# Reshaping a nanobody against a fungal rhodanese domain

An arginine projected from a helix at the centre of our site, offering a positive charge at its tip and a long, partly nonpolar stem. It belonged to our target, a rhodanese domain-containing protein from the Physalacriaceae, possibly a single domain of the full protein.

Target sequence: MISAGDIHSLLEDARLSQILVVDVRLTDVEQNSFIKGAFNLPAHSFYPTLQSLMPILTRYSLVVFHCNNCKPTGRGPRTAAWYQDELDKWELTESRAAVLEGGIKGWIDKYGEDELTSKL

Starting nanobody: QVQLQESGGGLVQPGGSLRLSCAASGRDVSRQPMSWFRQAPGKEREFVAVAYRNNTMLFYADSVQGRFTVSRDDAKNTVYLQMNSLKPEDTAVYYCAIDPGDDLDDEVYYWGQGTQVTVSS

Here is the predicted structure of the unmutated complex.
Amino acid sequence: MISAGDIHSLLEDARLSQILVVDVRLTDVEQNSFIKGAFNLPAHSFYPTLQSLMPILTRYSLVVFHCNNCKPTGRGPRTAAWYQDELDKWELTESRAAVLEGGIKGWIDKYGEDELTSKL
Amino acid sequence: QVQLQESGGGLVQPGGSLRLSCAASGRDVSRQPMSWFRQAPGKEREFVAVAYRNNTMLFYADSVQGRFTVSRDDAKNTVYLQMNSLKPEDTAVYYCAIDPGDDLDDEVYYWGQGTQVTVSS
Repeated sequence: MISAGDIHSLLEDARLSQILVVDVRLTDVEQNSFIKGAFNLPAHSFYPTLQSLMPILTRYSLVVFHCNNCKPTGRGPRTAAWYQDELDKWELTESRAAVLEGGIKGWIDKYGEDELTSKL
Repeated sequence: QVQLQESGGGLVQPGGSLRLSCAASGRDVSRQPMSWFRQAPGKEREFVAVAYRNNTMLFYADSVQGRFTVSRDDAKNTVYLQMNSLKPEDTAVYYCAIDPGDDLDDEVYYWGQGTQVTVSS
């Protein structure tokens, strides 16, 4: 788990190209706020497409997954664990998976009016 | 269909240790998180710990962080809970759980029958 504050600090750094935020929500059932620069890769299709995504995801040193609230058993931790397991399987160490603590709800509570938060 | 059988519960003094096991059968569940929940009398069932495939990620409730260790052996379809420094407030029925789907409803679990853990002087 990585805190919203730590992610916010990393995103403000000029090295934004080294971190990717992956939002695994289905957008029609979630709040309309999201973190700027996030990819929306819904959890239900993530595992079947993971192999084809690896060349893209591994370009980022840190890939942060989130869902709505990121409960320990939720979609965010699940998709992060799938990515990390694939990295470990092939001994790829240039990238790692992480989970946004508290999900997008925790982010909005702290940074809802921040410049890094987009609203639809 | 998945069947879950917990074992390892019992009576222990405060400060003691127990190791719980939960074996899954019926199908391969290696891609699914395997979790521990507990329920004390008169309380809601609460999350304790979860282990992801190959132990790639492990998460704990704040109340057990540093005292409990979850792990899994995917070849045996088994999840373990090592409980150290046990306190009376850890007294509960402990349940093994697996969420079988990738759907949006994270509340759908297969549950074991539970194993009683009692911590008393």

Every structure and every gain or loss in binding was a computed prediction, with no measurement to confirm it. Residues were numbered sequentially along each chain, without an antibody numbering scheme.

That arginine was the target's R78. Its helix also carried P77, A81, W82 and D85, and just before it lay a loop bearing P72 and T73. Each candidate was built on the best design so far, which we called the reference, and compared with it.

## D99W

The swap D99W was predicted to be harmless, performing about level with the start. In the binder's CDR3, D99 had formed a salt bridge with the target's R78, and tryptophan lay against that arginine instead. An aromatic face can suit an arginine, so one favorable contact may have replaced another. The reference kept D99.

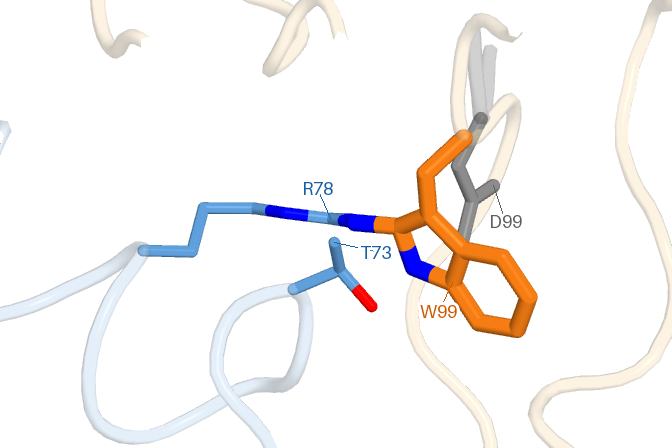
D99W beside target T73 and R78, with the old side chain gray, the new one orange and target residues blue. Dashes in these pictures mark polar contacts in a single prediction; only those that persist from model to model count as bonds in the text.

## P33Q

P33Q underperformed badly in silico and was dropped. This CDR1 proline had rested against the target's R78, but with glutamine the nanobody could not be placed reliably. Perhaps the longer, polar side chain did not fit.

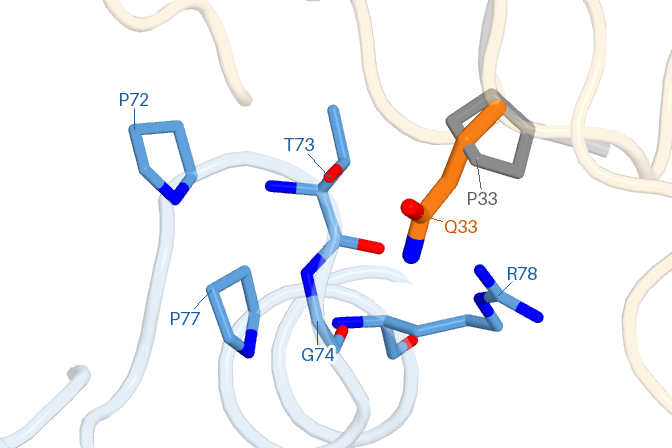
P33Q laid onto the earlier design's pose, near target P72, T73, P77 and R78.

## R31S + P33L

Together, R31S + P33L were predicted to be very harmful, and neither was kept. The binder's R31 had touched the target's Y47 and made a backbone hydrogen bond to W82. The candidate had no trustworthy binding mode. Leucine might have crowded the target's R78, but shortening R31 could also have contributed.

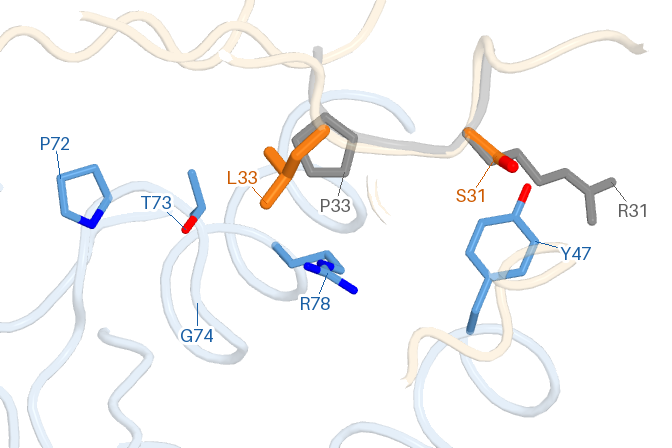
R31S + P33L laid onto the earlier design's pose, near target Y47, T73 and R78.

## Y109F

Y109F outperformed the start in silico and became the reference. Removing the hydroxyl from this CDR3 tyrosine turned a hydrogen bond with the target's T73 into nonpolar contact, which threonine's methyl group can support.

Other contacts shifted too. The binder's Q32 gained a hydrogen bond to target R78, while G101 lost its backbone bond to that arginine. The binder's L104 reached target A43, and E107 reached T73. The benefit may have come partly from this resettling.

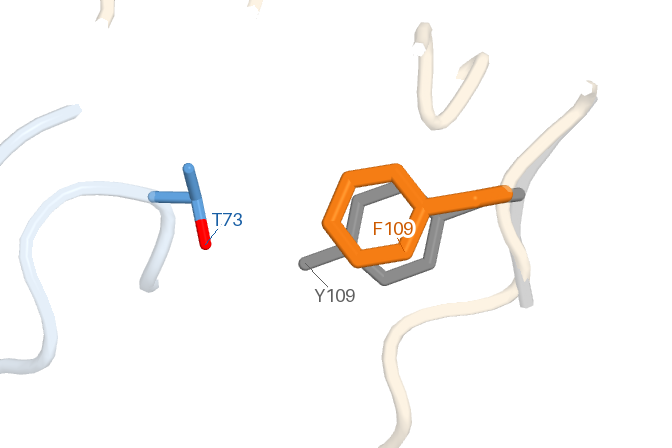
Y109F beside target T73.

## P33G

The swap P33G was predicted to be helpful, and it joined Y109F in the reference. Glycine gave up proline's contact with the target's R78 and made no lasting contact itself. Elsewhere, binder R31 settled against target W82, framework F37 against T73, and D103 against H44, while the recent Q32 and L104 contacts disappeared.

Alongside the glutamine and leucine results, this suggested a cramped position, where less bulk or a freer backbone let the neighbors fit better.

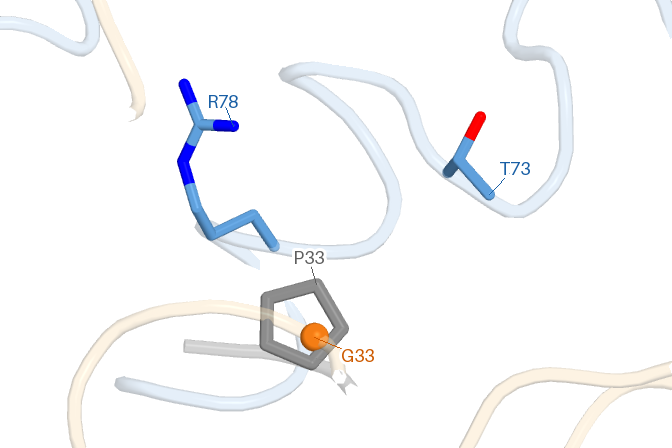
P33G beside target T73 and R78.

## M57W

With M57W, the candidate underperformed in silico, so methionine stayed. In CDR2, M57 had covered the target's A80, A81 and A97. Tryptophan kept A80 and A97, lost A81 and reached the strand residues A98 and V99, while binder D106 gained a hydrogen bond to the target's R75 backbone. The contacts did not clearly explain the decline, though a flexible chain may have followed this alanine-rich surface better than a rigid ring.

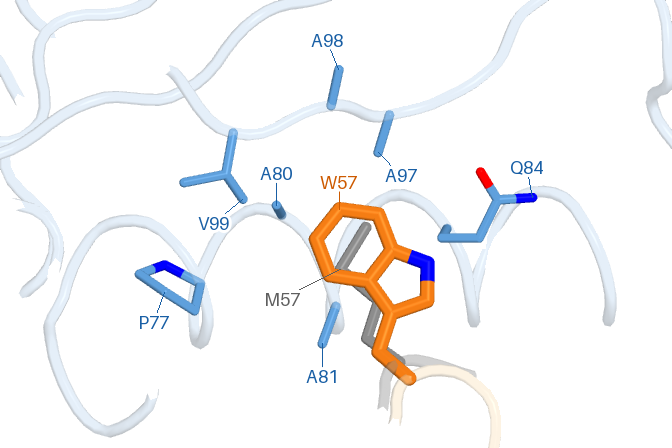
M57W near target A80, A81, A97, A98 and V99.

## Y52E

Y52E was predicted to be severely harmful and was discarded. This CDR2 tyrosine had hydrogen-bonded to the backbone of the target's P72 while lying against P77, R78 and A81. With glutamate, no dependable complex emerged. A negative charge near an arginine might sound attractive, but it apparently could not replace the ring and its hydroxyl.

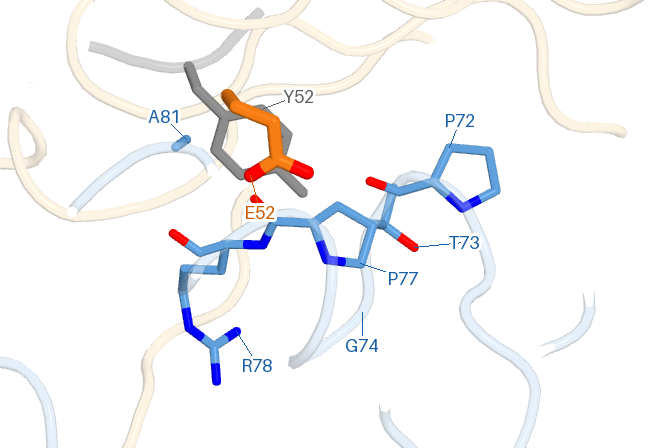
Y52E laid onto the earlier design's pose, near target P72, P77, R78 and A81.

## Y52D + D99G

The pair Y52D + D99G fell far below the reference in silico and was not retained. Its placement on the target was uncertain. Aspartate lacked tyrosine's reach, and glycine could not make the salt bridge to target R78. Both swaps removed partners of that arginine, so their effects could not be separated.

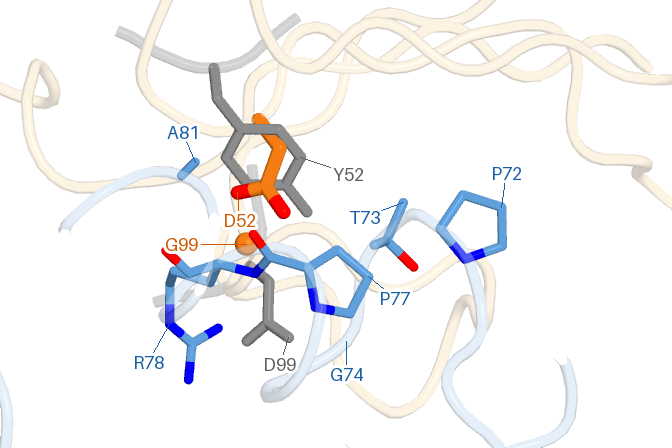
Y52D + D99G laid onto the earlier design's pose, near target P72, P77, R78 and A81.

## Y52S + M57F

A large predicted loss followed Y52S + M57F, leaving the reference unchanged. No convincing pose was found. Serine kept a hydroxyl, but probably too close to the binder's backbone to reach the target's P72. Phenylalanine replaced the methionine that had covered the target's alanines, with an unknown effect of its own.

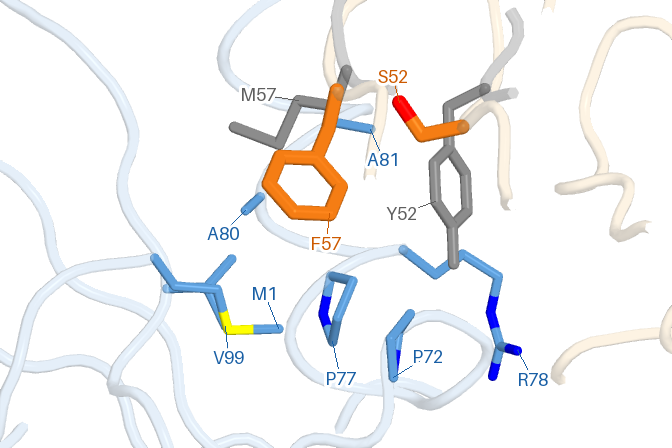
Y52S + M57F laid onto the earlier design's pose, near target P72, P77, R78, A80 and A81.

## Y52N + D106Y

Y52N + D106Y also underperformed by a wide margin in silico and was set aside. The binding mode was unresolved. In the reference, CDR3's D106 had made no consistent target contact, so losing Y52 was the likelier cause, though unproven. Asparagine could form hydrogen bonds but offered little nonpolar surface.

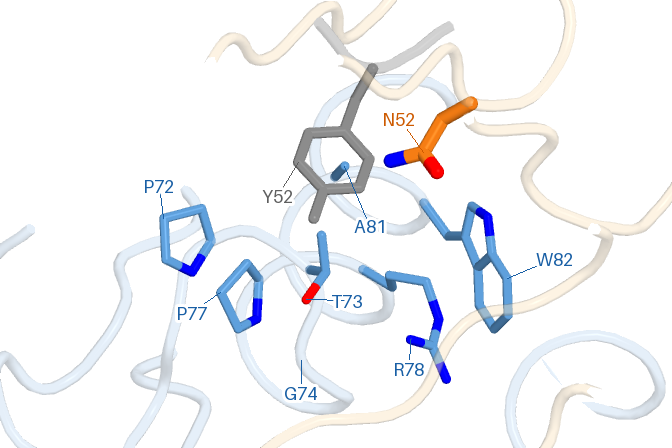
Y52N near target P72, P77, R78 and A81.

## Y52L

On its own, Y52L was predicted to be highly harmful, and tyrosine remained. Leucine was hydrophobic, but it lacked both the flat ring and the hydroxyl that bonded to target P72. Again the complex could not be modelled with confidence. Nonpolar character alone seemed insufficient here.

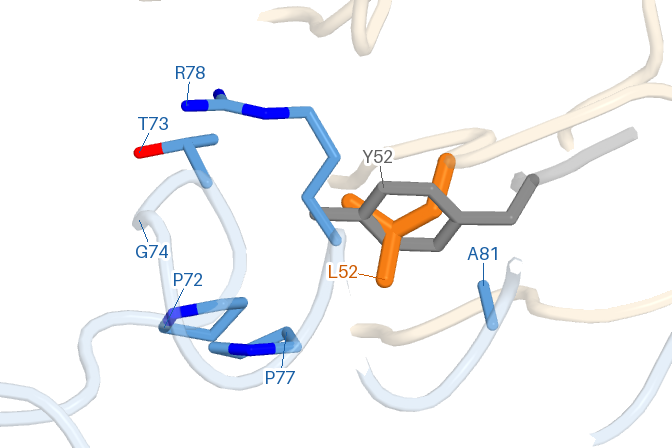
Y52L near target P72, P77, R78 and A81.

## F109L

F109L came out about even in silico, a harmless swap that did not displace the reference. Phenylalanine had sat against the target's T73, whereas leucine only grazed it. Close contact from this position therefore seemed dispensable, and the earlier gain from Y109F may have owed more to losing the hydroxyl.

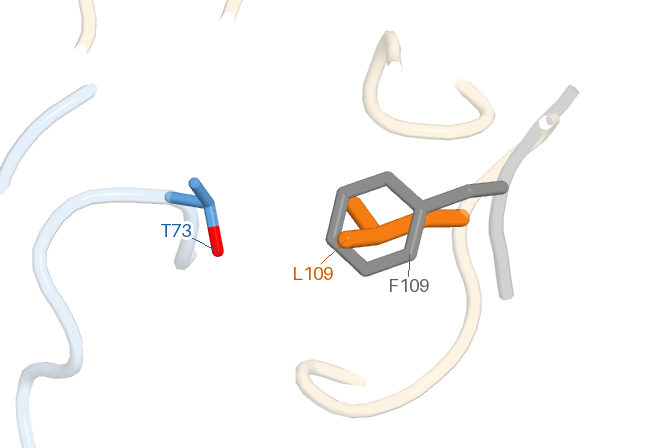
F109L beside target T73.

## Y52T + M57F

The candidate carrying Y52T + M57F underperformed heavily in silico and went no further. Like the serine version, it yielded no reliable pose. Threonine's extra methyl group presumably could not span the space from target P72 to A81. Because M57F appeared only alongside a Y52 swap, it could not be judged separately.

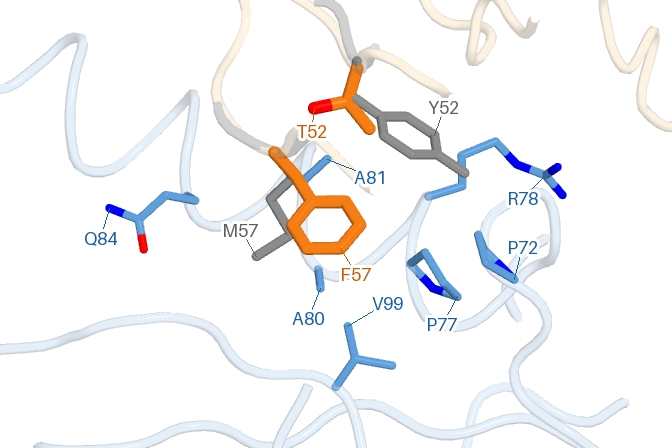
Y52T + M57F laid onto the earlier design's pose, near target P72, P77, R78, A80 and A81.

## F59G

For F59G, the predicted harm was large, and the reference kept phenylalanine. That CDR2 ring had covered the target's M1, P72 and P77, while glycine merely brushed P72. Binder D105 gained a hydrogen bond to the target's R75 backbone, evidently too little to compensate. Prolines pair well with aromatic faces, and the swap probably left this nonpolar patch uncovered.

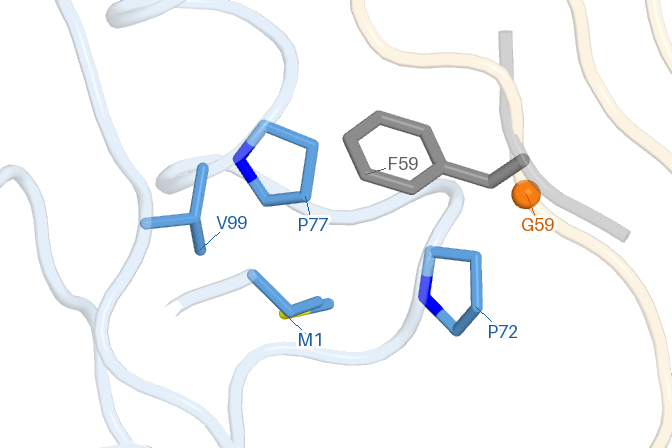
F59G near target M1, P72, P77 and V99.

## T56A + G101L

The combination T56A + G101L outperformed the reference in silico, and both swaps were carried forward. In CDR2, T56 had touched the target's D85, and alanine touched both Q84 and D85. In CDR3, G101 had lacked any persistent contact by this stage, whereas leucine lay against target R78 and W82. Covering an arginine stem and an indole ring was a plausible benefit, but neither swap was tested alone.

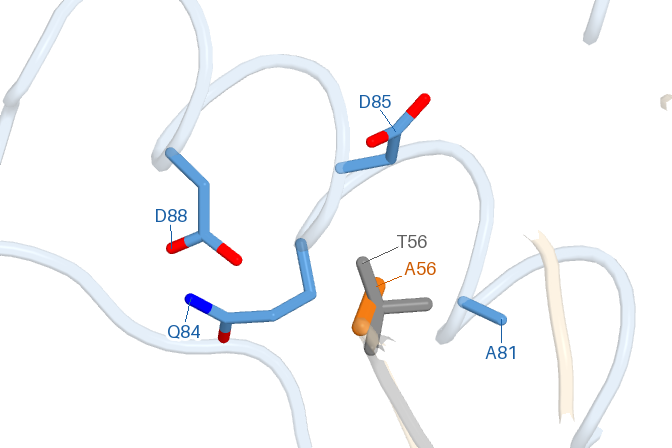
T56A near target A81, Q84, D85 and D88.

## V50A

V50A was predicted to be very harmful and was rejected. This CDR2 valine had fitted against the target's P72 and T73, and with alanine the nanobody's position became uncertain. Trimming the branched side chain may have opened a gap beside the target loop.

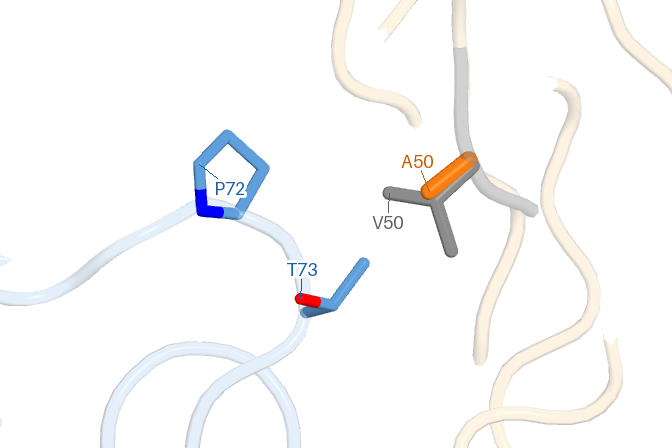
V50A laid onto the earlier design's pose, beside target P72 and T73.

## R53S + L101G

In silico, R53S + L101G underperformed sharply, so neither swap was adopted. CDR2's R53 had made a hydrogen bond to the target's Y47 and a salt bridge with D85, but serine scarcely reached D85. Returning binder position 101 to glycine lost target W82 and left only a faint contact with R78. Either loss, or both, could have driven the decline.

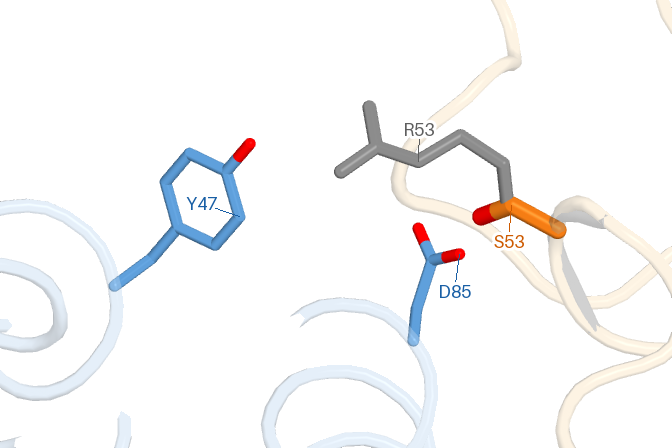
R53S near target Y47 and D85.

## The final design and the target's preferences

The best design carried P33G + T56A + G101L + Y109F. It far outperformed the start in silico, with a confidently predicted interface.

Final nanobody: QVQLQESGGGLVQPGGSLRLSCAASGRDVSRQGMSWFRQAPGKEREFVAVAYRNNAMLFYADSVQGRFTVSRDDAKNTVYLQMNSLKPEDTAVYYCAIDPLDDLDDEVFYWGQGTQVTVSS

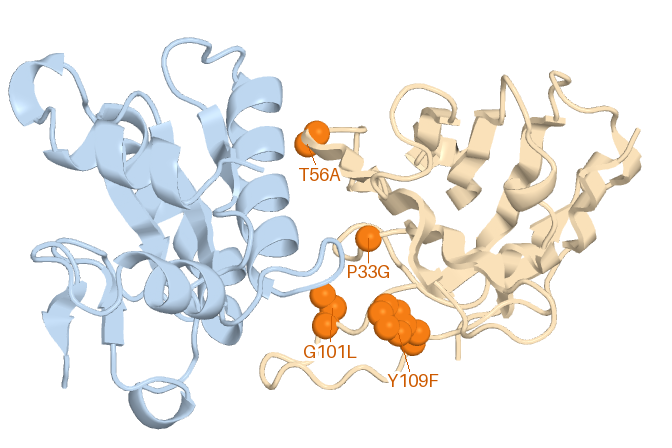
The final complex, with the target pale blue, the binder pale orange and side chains that differ from the start as orange spheres.

The predictions favored an interface built around the binder's CDR2. Position 52 called for tyrosine, bonding to the target's P72 backbone and lying along the helix, although other aromatics were untested. Branched V50 and aromatic F59 covered the target's proline-bearing surface, and flexible M57 suited its alanines. Binder R53 and N54 supplied polar partners for target D85, though neither was tested alone.

Around the target's R78, the predictions favored glycine at binder position 33 and accepted aspartate or tryptophan at 99. Leucine at 101 and alanine at 56 were favored as a pair. Near target T73, position 109 did well with phenylalanine or leucine. The changes to avoid, by these predictions, were larger side chains at 33, tryptophan at 57, trimming 50 or 59, removing R53 and L101 together, and replacing Y52 with a small, acidic or aliphatic residue.